The starting design was a nanobody modelled against a DUF1987 domain-containing protein from the Bacteroidota/Chlorobiota group, where it lay across a helix and a neighbouring strand near the N-terminus. All structures and effects described here came from computational prediction, and none was checked by experiment.

The target sequence, possibly one domain of a larger protein, was: MSEDLKIDGTEDSPTIELNAERGEIVISGRSLPEDAFSFYAPVMNWISSYISSPKSESVFIFKLEYFNTASAKQIFKIVGMANDLSKTHKVSVKWYYDEGDRDMLSSGERFSKLTNLPFEYIQN

The starting nanobody sequence was: QVQLQESGGGLVQPGGSLRLSCAASGDISSIVYIGWYRQSPGKQRELVATITSGGRTGHVYSVKGRFTISRENAKNAWYLQMNSLKPEDTGVYYCHANLYGDRNSWGQGTQVTVSS

Structure prediction before any mutation:
Amino acid sequence: MSEDLKIDGTEDSPTIELNAERGEIVISGRSLPEDAFSFYAPVMNWISSYISSPKSESVFIFKLEYFNTASAKQIFKIVGMANDLSKTHKVSVKWYYDEGDRDMLSSGERFSKLTNLPFEYIQN
Amino acid sequence: QVQLQESGGGLVQPGGSLRLSCAASGDISSIVYIGWYRQSPGKQRELVATITSGGRTGHVYSVKGRFTISRENAKNAWYLQMNSLKPEDTGVYYCHANLYGDRNSWGQGTQVTVSS
Repeated sequence: MSEDLKIDGTEDSPTIELNAERGEIVISGRSLPEDAFSFYAPVMNWISSYISSPKSESVFIFKLEYFNTASAKQIFKIVGMANDLSKTHKVSVKWYYDEGDRDMLSSGERFSKLTNLPFEYIQN
Repeated sequence: QVQLQESGGGLVQPGGSLRLSCAASGDISSIVYIGWYRQSPGKQRELVATITSGGRTGHVYSVKGRFTISRENAKNAWYLQMNSLKPEDTGVYYCHANLYGDRNSWGQGTQVTVSS
């Protein structure tokens, strides 16, 4: 079983909290890393390991204030991994957005349309 | 291909400090991130800390605030500074490189023993 991992955020990179014991994957803050592939690579590796022996229920939580196009590609990969897991286990997504932030809400809706995952949209 | 060589392990009292070093050679530009893993007696090898090529670090909760991963670019070397060591930190510590193409390279490991 994977141990819980935290990557501390900065002004331009998100905080990542990966909790195997609770089946929770939390990505929060702003995602503007110089190299999104490299930033998210350890996160992808952790999630792949988690999925090989997952909890019966998993929740993917996105509390993003902003993310750039390169990060969107990585977020989409994470959502795809959650979608694949949902074929055999209970998986849901909690997508947070600020009041009036139609772009963030719309981004969550676009990701949701490409999956069979239940998304819960939560206004901050 | 990338070769990794660890050093800096040893015997230390609880509360003590050690600094592990990982020297890399070969195709350094292929490294996506470096990780330190540990294998405690009777357990599977588990992640301890990561650092990406861009310098972003992650630590597992059991070592957060006590261990710090870092890089010295001029030497192609990575470090794990281990402070406030506890007996449960005892194990073999491995340097790991994740490479482009989802390939991985591992060092031979260095023993860390925390005992009074």

Residues are numbered sequentially along each chain, without an antibody numbering scheme. At the target's helix, the binder's V32 (CDR1) rested against F37 and S38, Y33 (CDR1) against A41 and P42, and Y100 (CDR3) against F37. The binder's T50 and T52 (CDR2) both met target P42, while its R56 lay along target T10 and F39 and hydrogen-bonded to S13.

Near the target's N-terminus, binder H59 and Y61 formed backbone-to-backbone hydrogen bonds with target K6 and D4, respectively. Binder S62 hydrogen-bonded to target E3, and binder K64 made a salt bridge with target D8. Each candidate carried one or two substitutions in the binder and was compared with the template, meaning the best design up to that point.

The first candidate, Y33I, was predicted to bind much more weakly than the starting design. The tyrosine had covered A41 and P42 on the target helix, and with isoleucine the nanobody could not be placed reliably. Isoleucine is hydrophobic but short and branched, so it probably could not reproduce the broad face that an aromatic ring offers to alanine and proline.

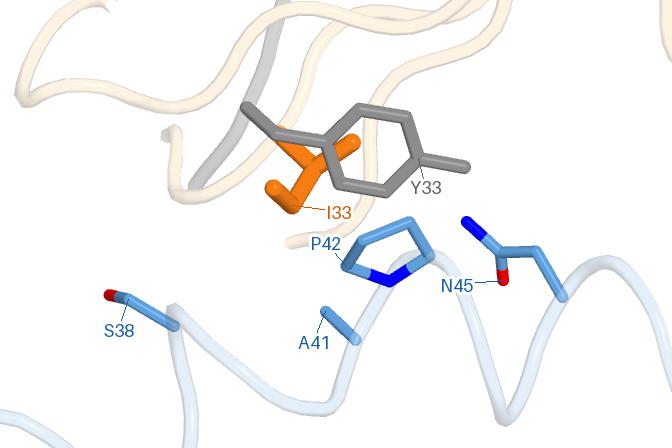
Y33I beside target S38, A41, P42 and N45, with the old side chain in gray, the new one in orange and the target's residues in blue. Only one of the repeated predictions is pictured each time, with dashes for its possible hydrogen bonds; the text counts only contacts that most of the models share.

For T50S, in CDR2, the predicted effect was strongly negative. The threonine had touched target P42, and the serine variant had no dependable binding geometry. Serine keeps the hydroxyl but lacks the methyl group, which may have been needed to meet the proline ring or to support nearby binder side chains.

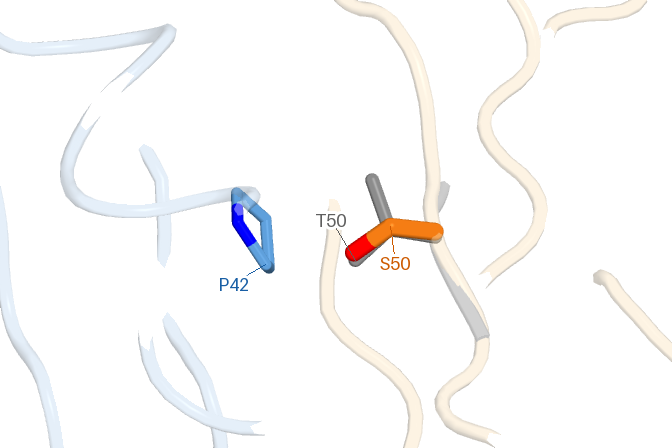
T50S shown with target P42.

V32Y gave a far poorer predicted binder. Valine had fitted against target F37 and S38, whereas the tyrosine variant yielded no trustworthy complex. Although a ring might seem a natural partner for phenylalanine, this CDR1 position probably lay too close to the helix to accommodate one.

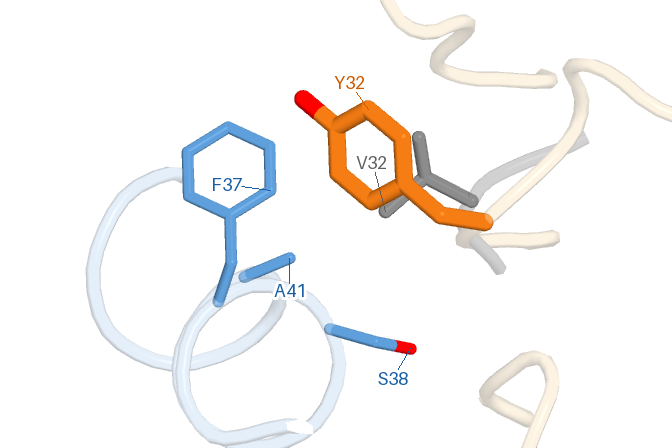
V32Y near target F37, S38 and A41.

The next candidate combined Y33F with S53G and was predicted to bind more tightly. Phenylalanine kept the contacts with target A41 and P42 and added one with N45. In CDR2, S53 had only grazed target S38, and glycine made no consistent contact; elsewhere, binder R56 lost its hydrogen bond to target S13. The tyrosine hydroxyl thus appeared dispensable, and glycine may have let the loop settle more easily, but the gain could not be assigned to either substitution alone. This candidate became the template.

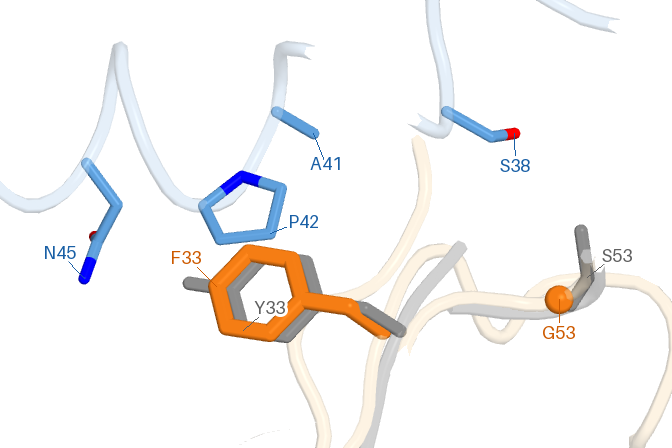
Y33F and S53G with target S38, A41, P42 and N45.

With F33M, the nanobody was predicted to bind much more weakly than this new template. The ring had spanned target A41, P42 and N45, and methionine left the placement of the binder uncertain. Methionine is similar in bulk but flexible, which suggested that a rigid, flat shape mattered here in addition to hydrophobicity.

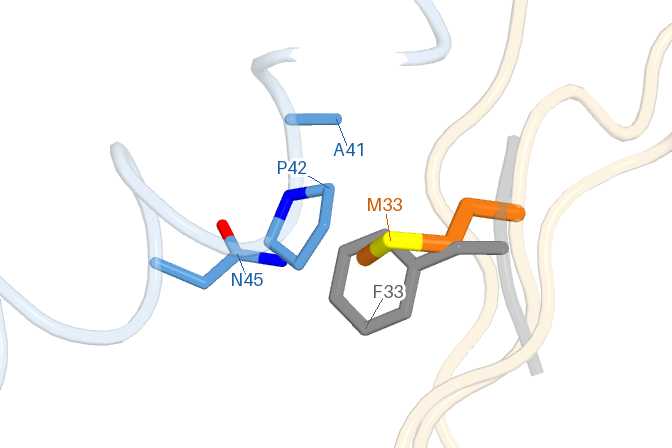
F33M opposite target A41, P42 and N45.

The predicted effect of V32A was strongly negative. No reliable complex replaced the one in which valine met target F37 and S38. Alanine presumably left a gap beside the phenylalanine, and together with V32Y this pointed to a narrow preference for a medium-sized side chain.

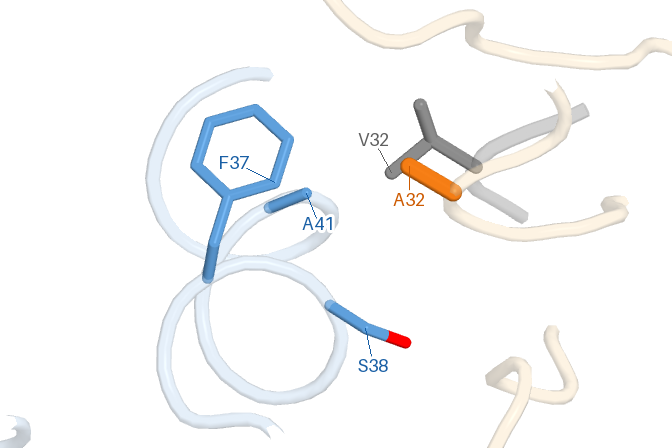
V32A next to target F37, S38 and A41.

Pairing F33M with G58P produced a far poorer predicted binder, with no well-defined orientation on the target. G58, in CDR2, had lightly brushed target L5, K6 and I7, and proline would constrain the backbone just before the hydrogen bond made by binder H59. However, F33M had been very unfavourable alone, so the result showed only that proline did not compensate for losing the ring.

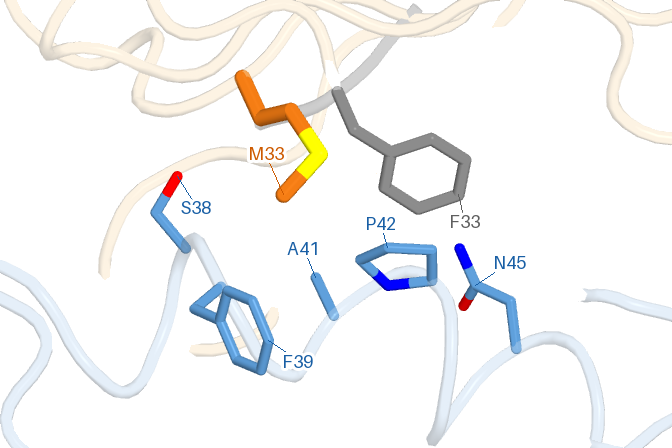
F33M, from the candidate that also carried G58P, with target S38, F39, A41, P42 and N45.

T52R was predicted to bind much more weakly. In the template, this CDR2 threonine sat among target S38, F39 and P42, and with arginine no convincing arrangement was found. A long, charged side chain was probably hard to fit into a confined site that offered it no acidic partner.

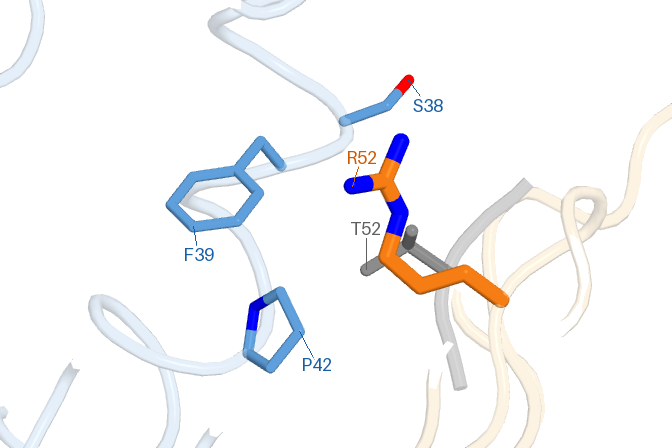
T52R among target S38, F39 and P42.

For T52M, too, the predicted effect was strongly negative. The contacts with target S38, F39 and P42 gave way to an uncertain complex. Since uncharged methionine should suit phenylalanine and proline chemically, side-chain length was the likelier problem shared with arginine.

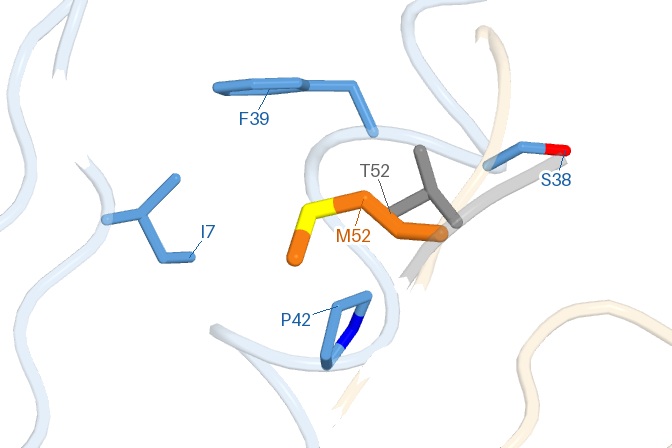
T52M with target I7, S38, F39 and P42.

The candidate carrying F33V and Y100V was a far poorer predicted binder. It removed both the ring over target A41, P42 and N45 and the CDR3 ring against target F37, and it could not be positioned with confidence. Valine offers much less surface than either ring, although this candidate could not show how the loss was divided between them.

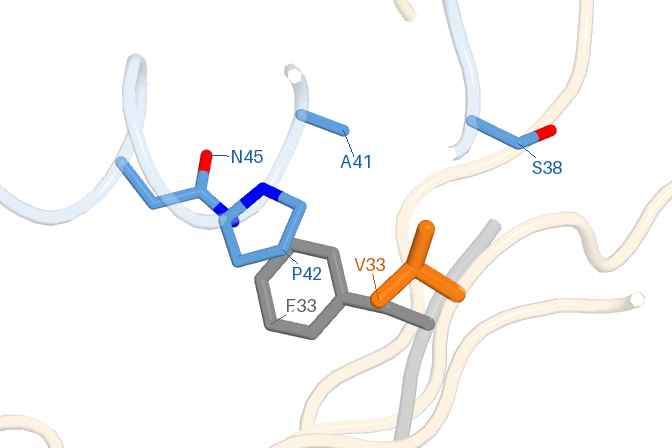
F33V, from the candidate that also carried Y100V, with target S38, A41, P42 and N45.

F33Y together with G58K was predicted to bind much more weakly. Neither the contacts of position 33 with the target helix nor those of position 58 with the target strand could be established in the variant. Tyrosine had been compatible with the starting interface, so suspicion fell on the lysine, which might crowd the strand or be repelled by target K6. The two substitutions were not separated on this template, however.

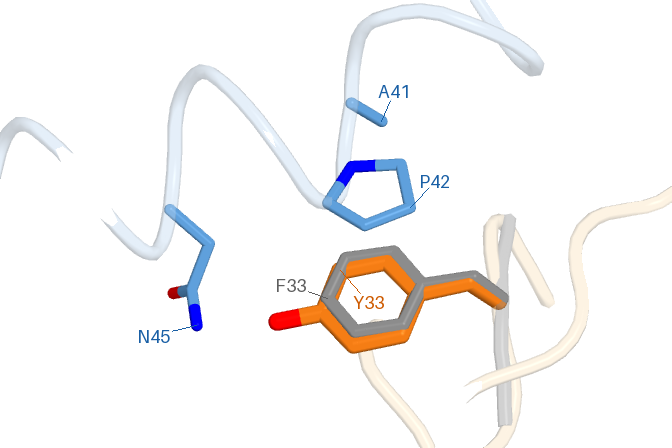
F33Y near target A41, P42 and N45, with the variant laid onto the earlier design's pose.

The predicted effect of G58N with H59L was strongly negative. These adjacent CDR2 residues had run alongside the target strand, with H59 bonded to K6, and the variant had no reliable placement. Leucine can make the same backbone hydrogen bond as histidine, so the contacts alone did not explain the result. One possibility was that the close approach to the strand required glycine at position 58.

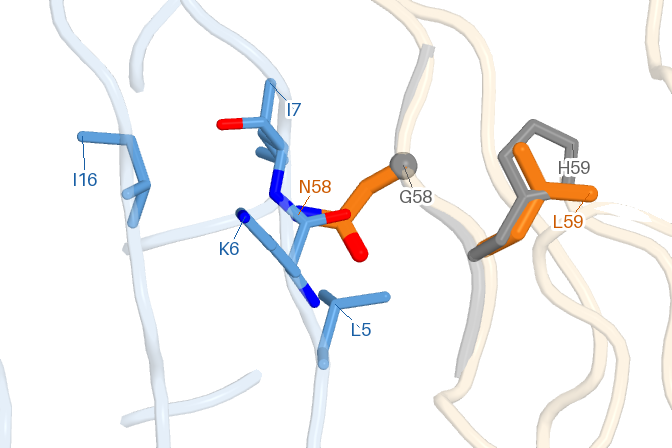
G58N and H59L near target L5, K6, I7 and I16, with the variant laid onto the earlier design's pose.

T52P yielded a far poorer predicted binder. Threonine's fit against target S38, F39 and P42 was replaced by an unresolved binding mode. Proline is compact, but it lacks both a hydroxyl and a backbone NH and restricts the chain, so it may have distorted CDR2.

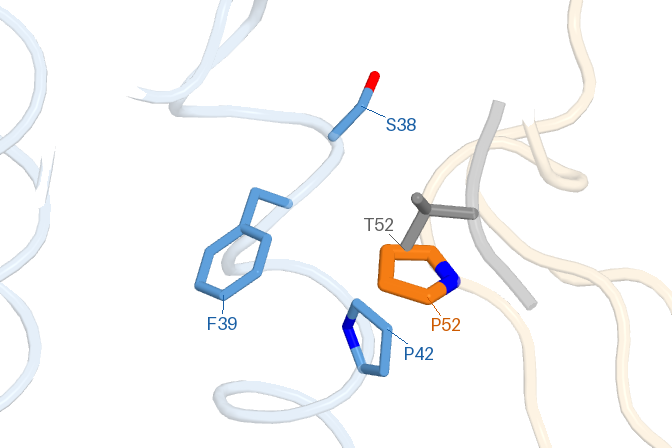
T52P facing target S38, F39 and P42.

T52S was predicted to bind more tightly. Serine made only faint contact with target S38 and F39 and no longer reached P42. Around it, however, the backbones of binder V32 and G53 gained hydrogen bonds to target S38, and binder Y61 came against target L5. Removing a methyl group while keeping the hydroxyl seems to have let the loops approach the helix more closely, consistent with the poor results for longer side chains. The template now carried Y33F, T52S and S53G.

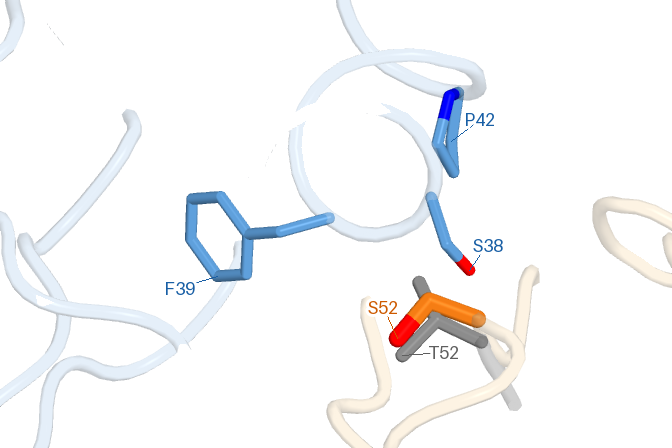
T52S beside target S38, F39 and P42.

Y100V, made on this template, was predicted to bind more weakly. The CDR3 tyrosine had leaned against target F37, whereas valine kept no steady contact with the target and was probably too short to reach. The penalty was plain but smaller than that for the earlier pairing with F33V, suggesting that this ring strengthened an interface anchored elsewhere.

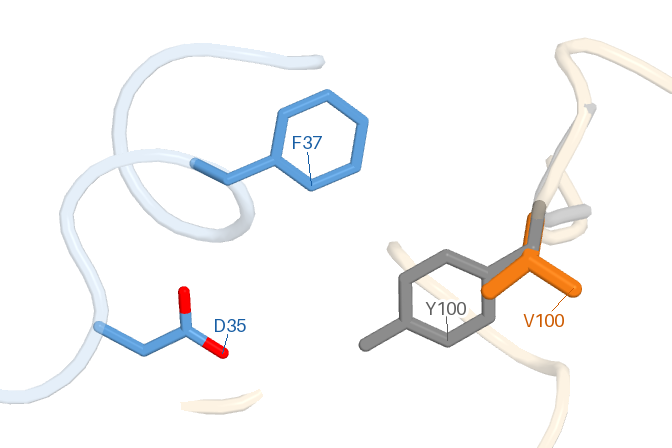
Y100V near target D35 and F37.

For F33G with R56Y, the predicted effect was strongly negative, and the complex was poorly defined. Glycine removed the whole side chain that had covered target A41, P42 and N45, while tyrosine replaced the arginine lying along target T10 and F39. Given the earlier results at position 33, losing the ring could have sufficed, and the effect of R56Y itself remained unknown.

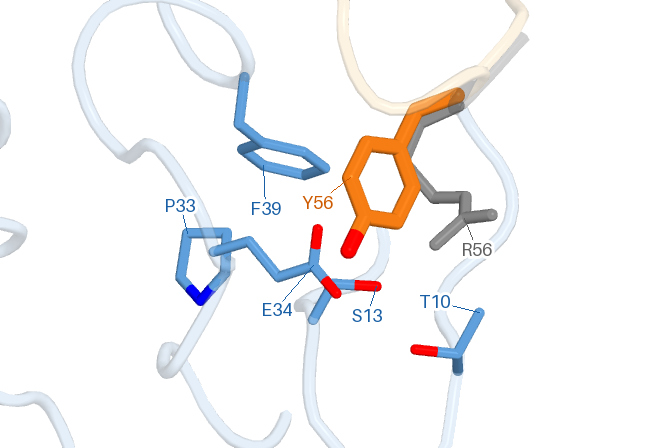
R56Y, from the candidate that also carried F33G, with target T10, S13, P33, E34 and F39.

F33W was a far better predicted binder. Tryptophan met the same target residues as phenylalanine, A41, P42 and N45, while binder L47 and Y61 lost their contacts with target L5. The gain was therefore not explained by new partners for this residue; the larger indole probably covered the same stretch of helix more completely. This candidate became the template.

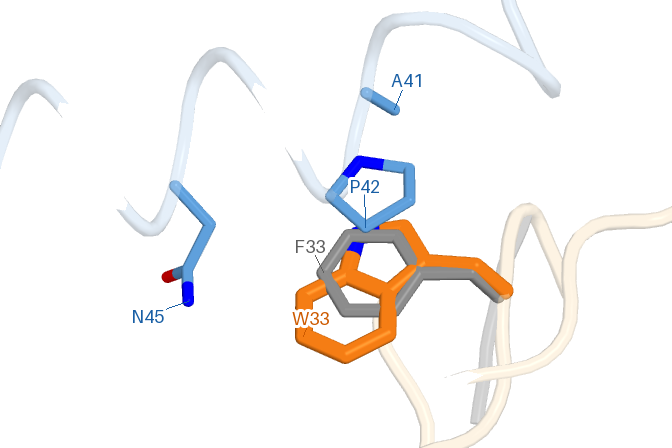
F33W against target A41, P42 and N45.

That last template was the best design overall. It carried Y33W, T52S and S53G relative to the start and was predicted to bind much more tightly, with a confidently modelled interface that also included a hydrogen bond from binder framework residue Y37 to target N45.

The final sequence was: QVQLQESGGGLVQPGGSLRLSCAASGDISSIVWIGWYRQSPGKQRELVATISGGGRTGHVYSVKGRFTISRENAKNAWYLQMNSLKPEDTGVYYCHANLYGDRNSWGQGTQVTVSS

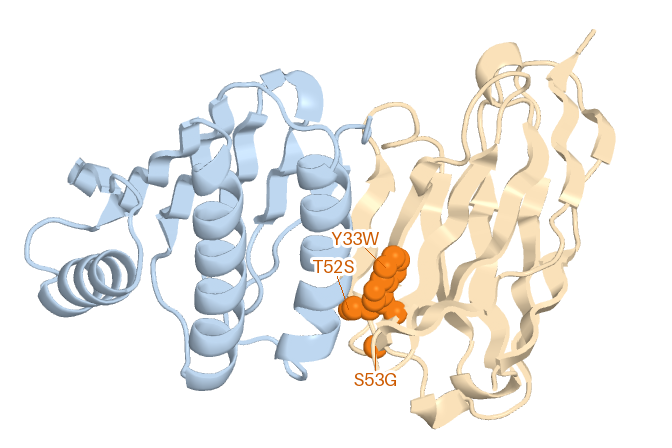
The whole final complex, with the target in pale blue, the binder in pale orange and the side chains that differ from the start as orange spheres.

Taken together, the predictions favoured close shape matching to the target helix. They called for an aromatic ring at binder position 33, best of all tryptophan, over target A41, P42 and N45, with valine at 32 and tyrosine at 100 against target F37. Threonine was preferred at 50, beside target P42, and serine at 52, with glycine at 53 hydrogen-bonding to target S38 through its backbone. Near the target's N-terminus, the best design kept the backbone pairing of H59 and Y61, the hydrogen bonds of S62 and the salt bridge of K64, although their individual contributions were not isolated. The predictions argued against non-aromatic residues at 33, a much larger or smaller residue at 32, trimming 50 or 100, and long side chains or proline at 52. They also gave reason to keep glycine at 58, though it was only ever replaced alongside another substitution.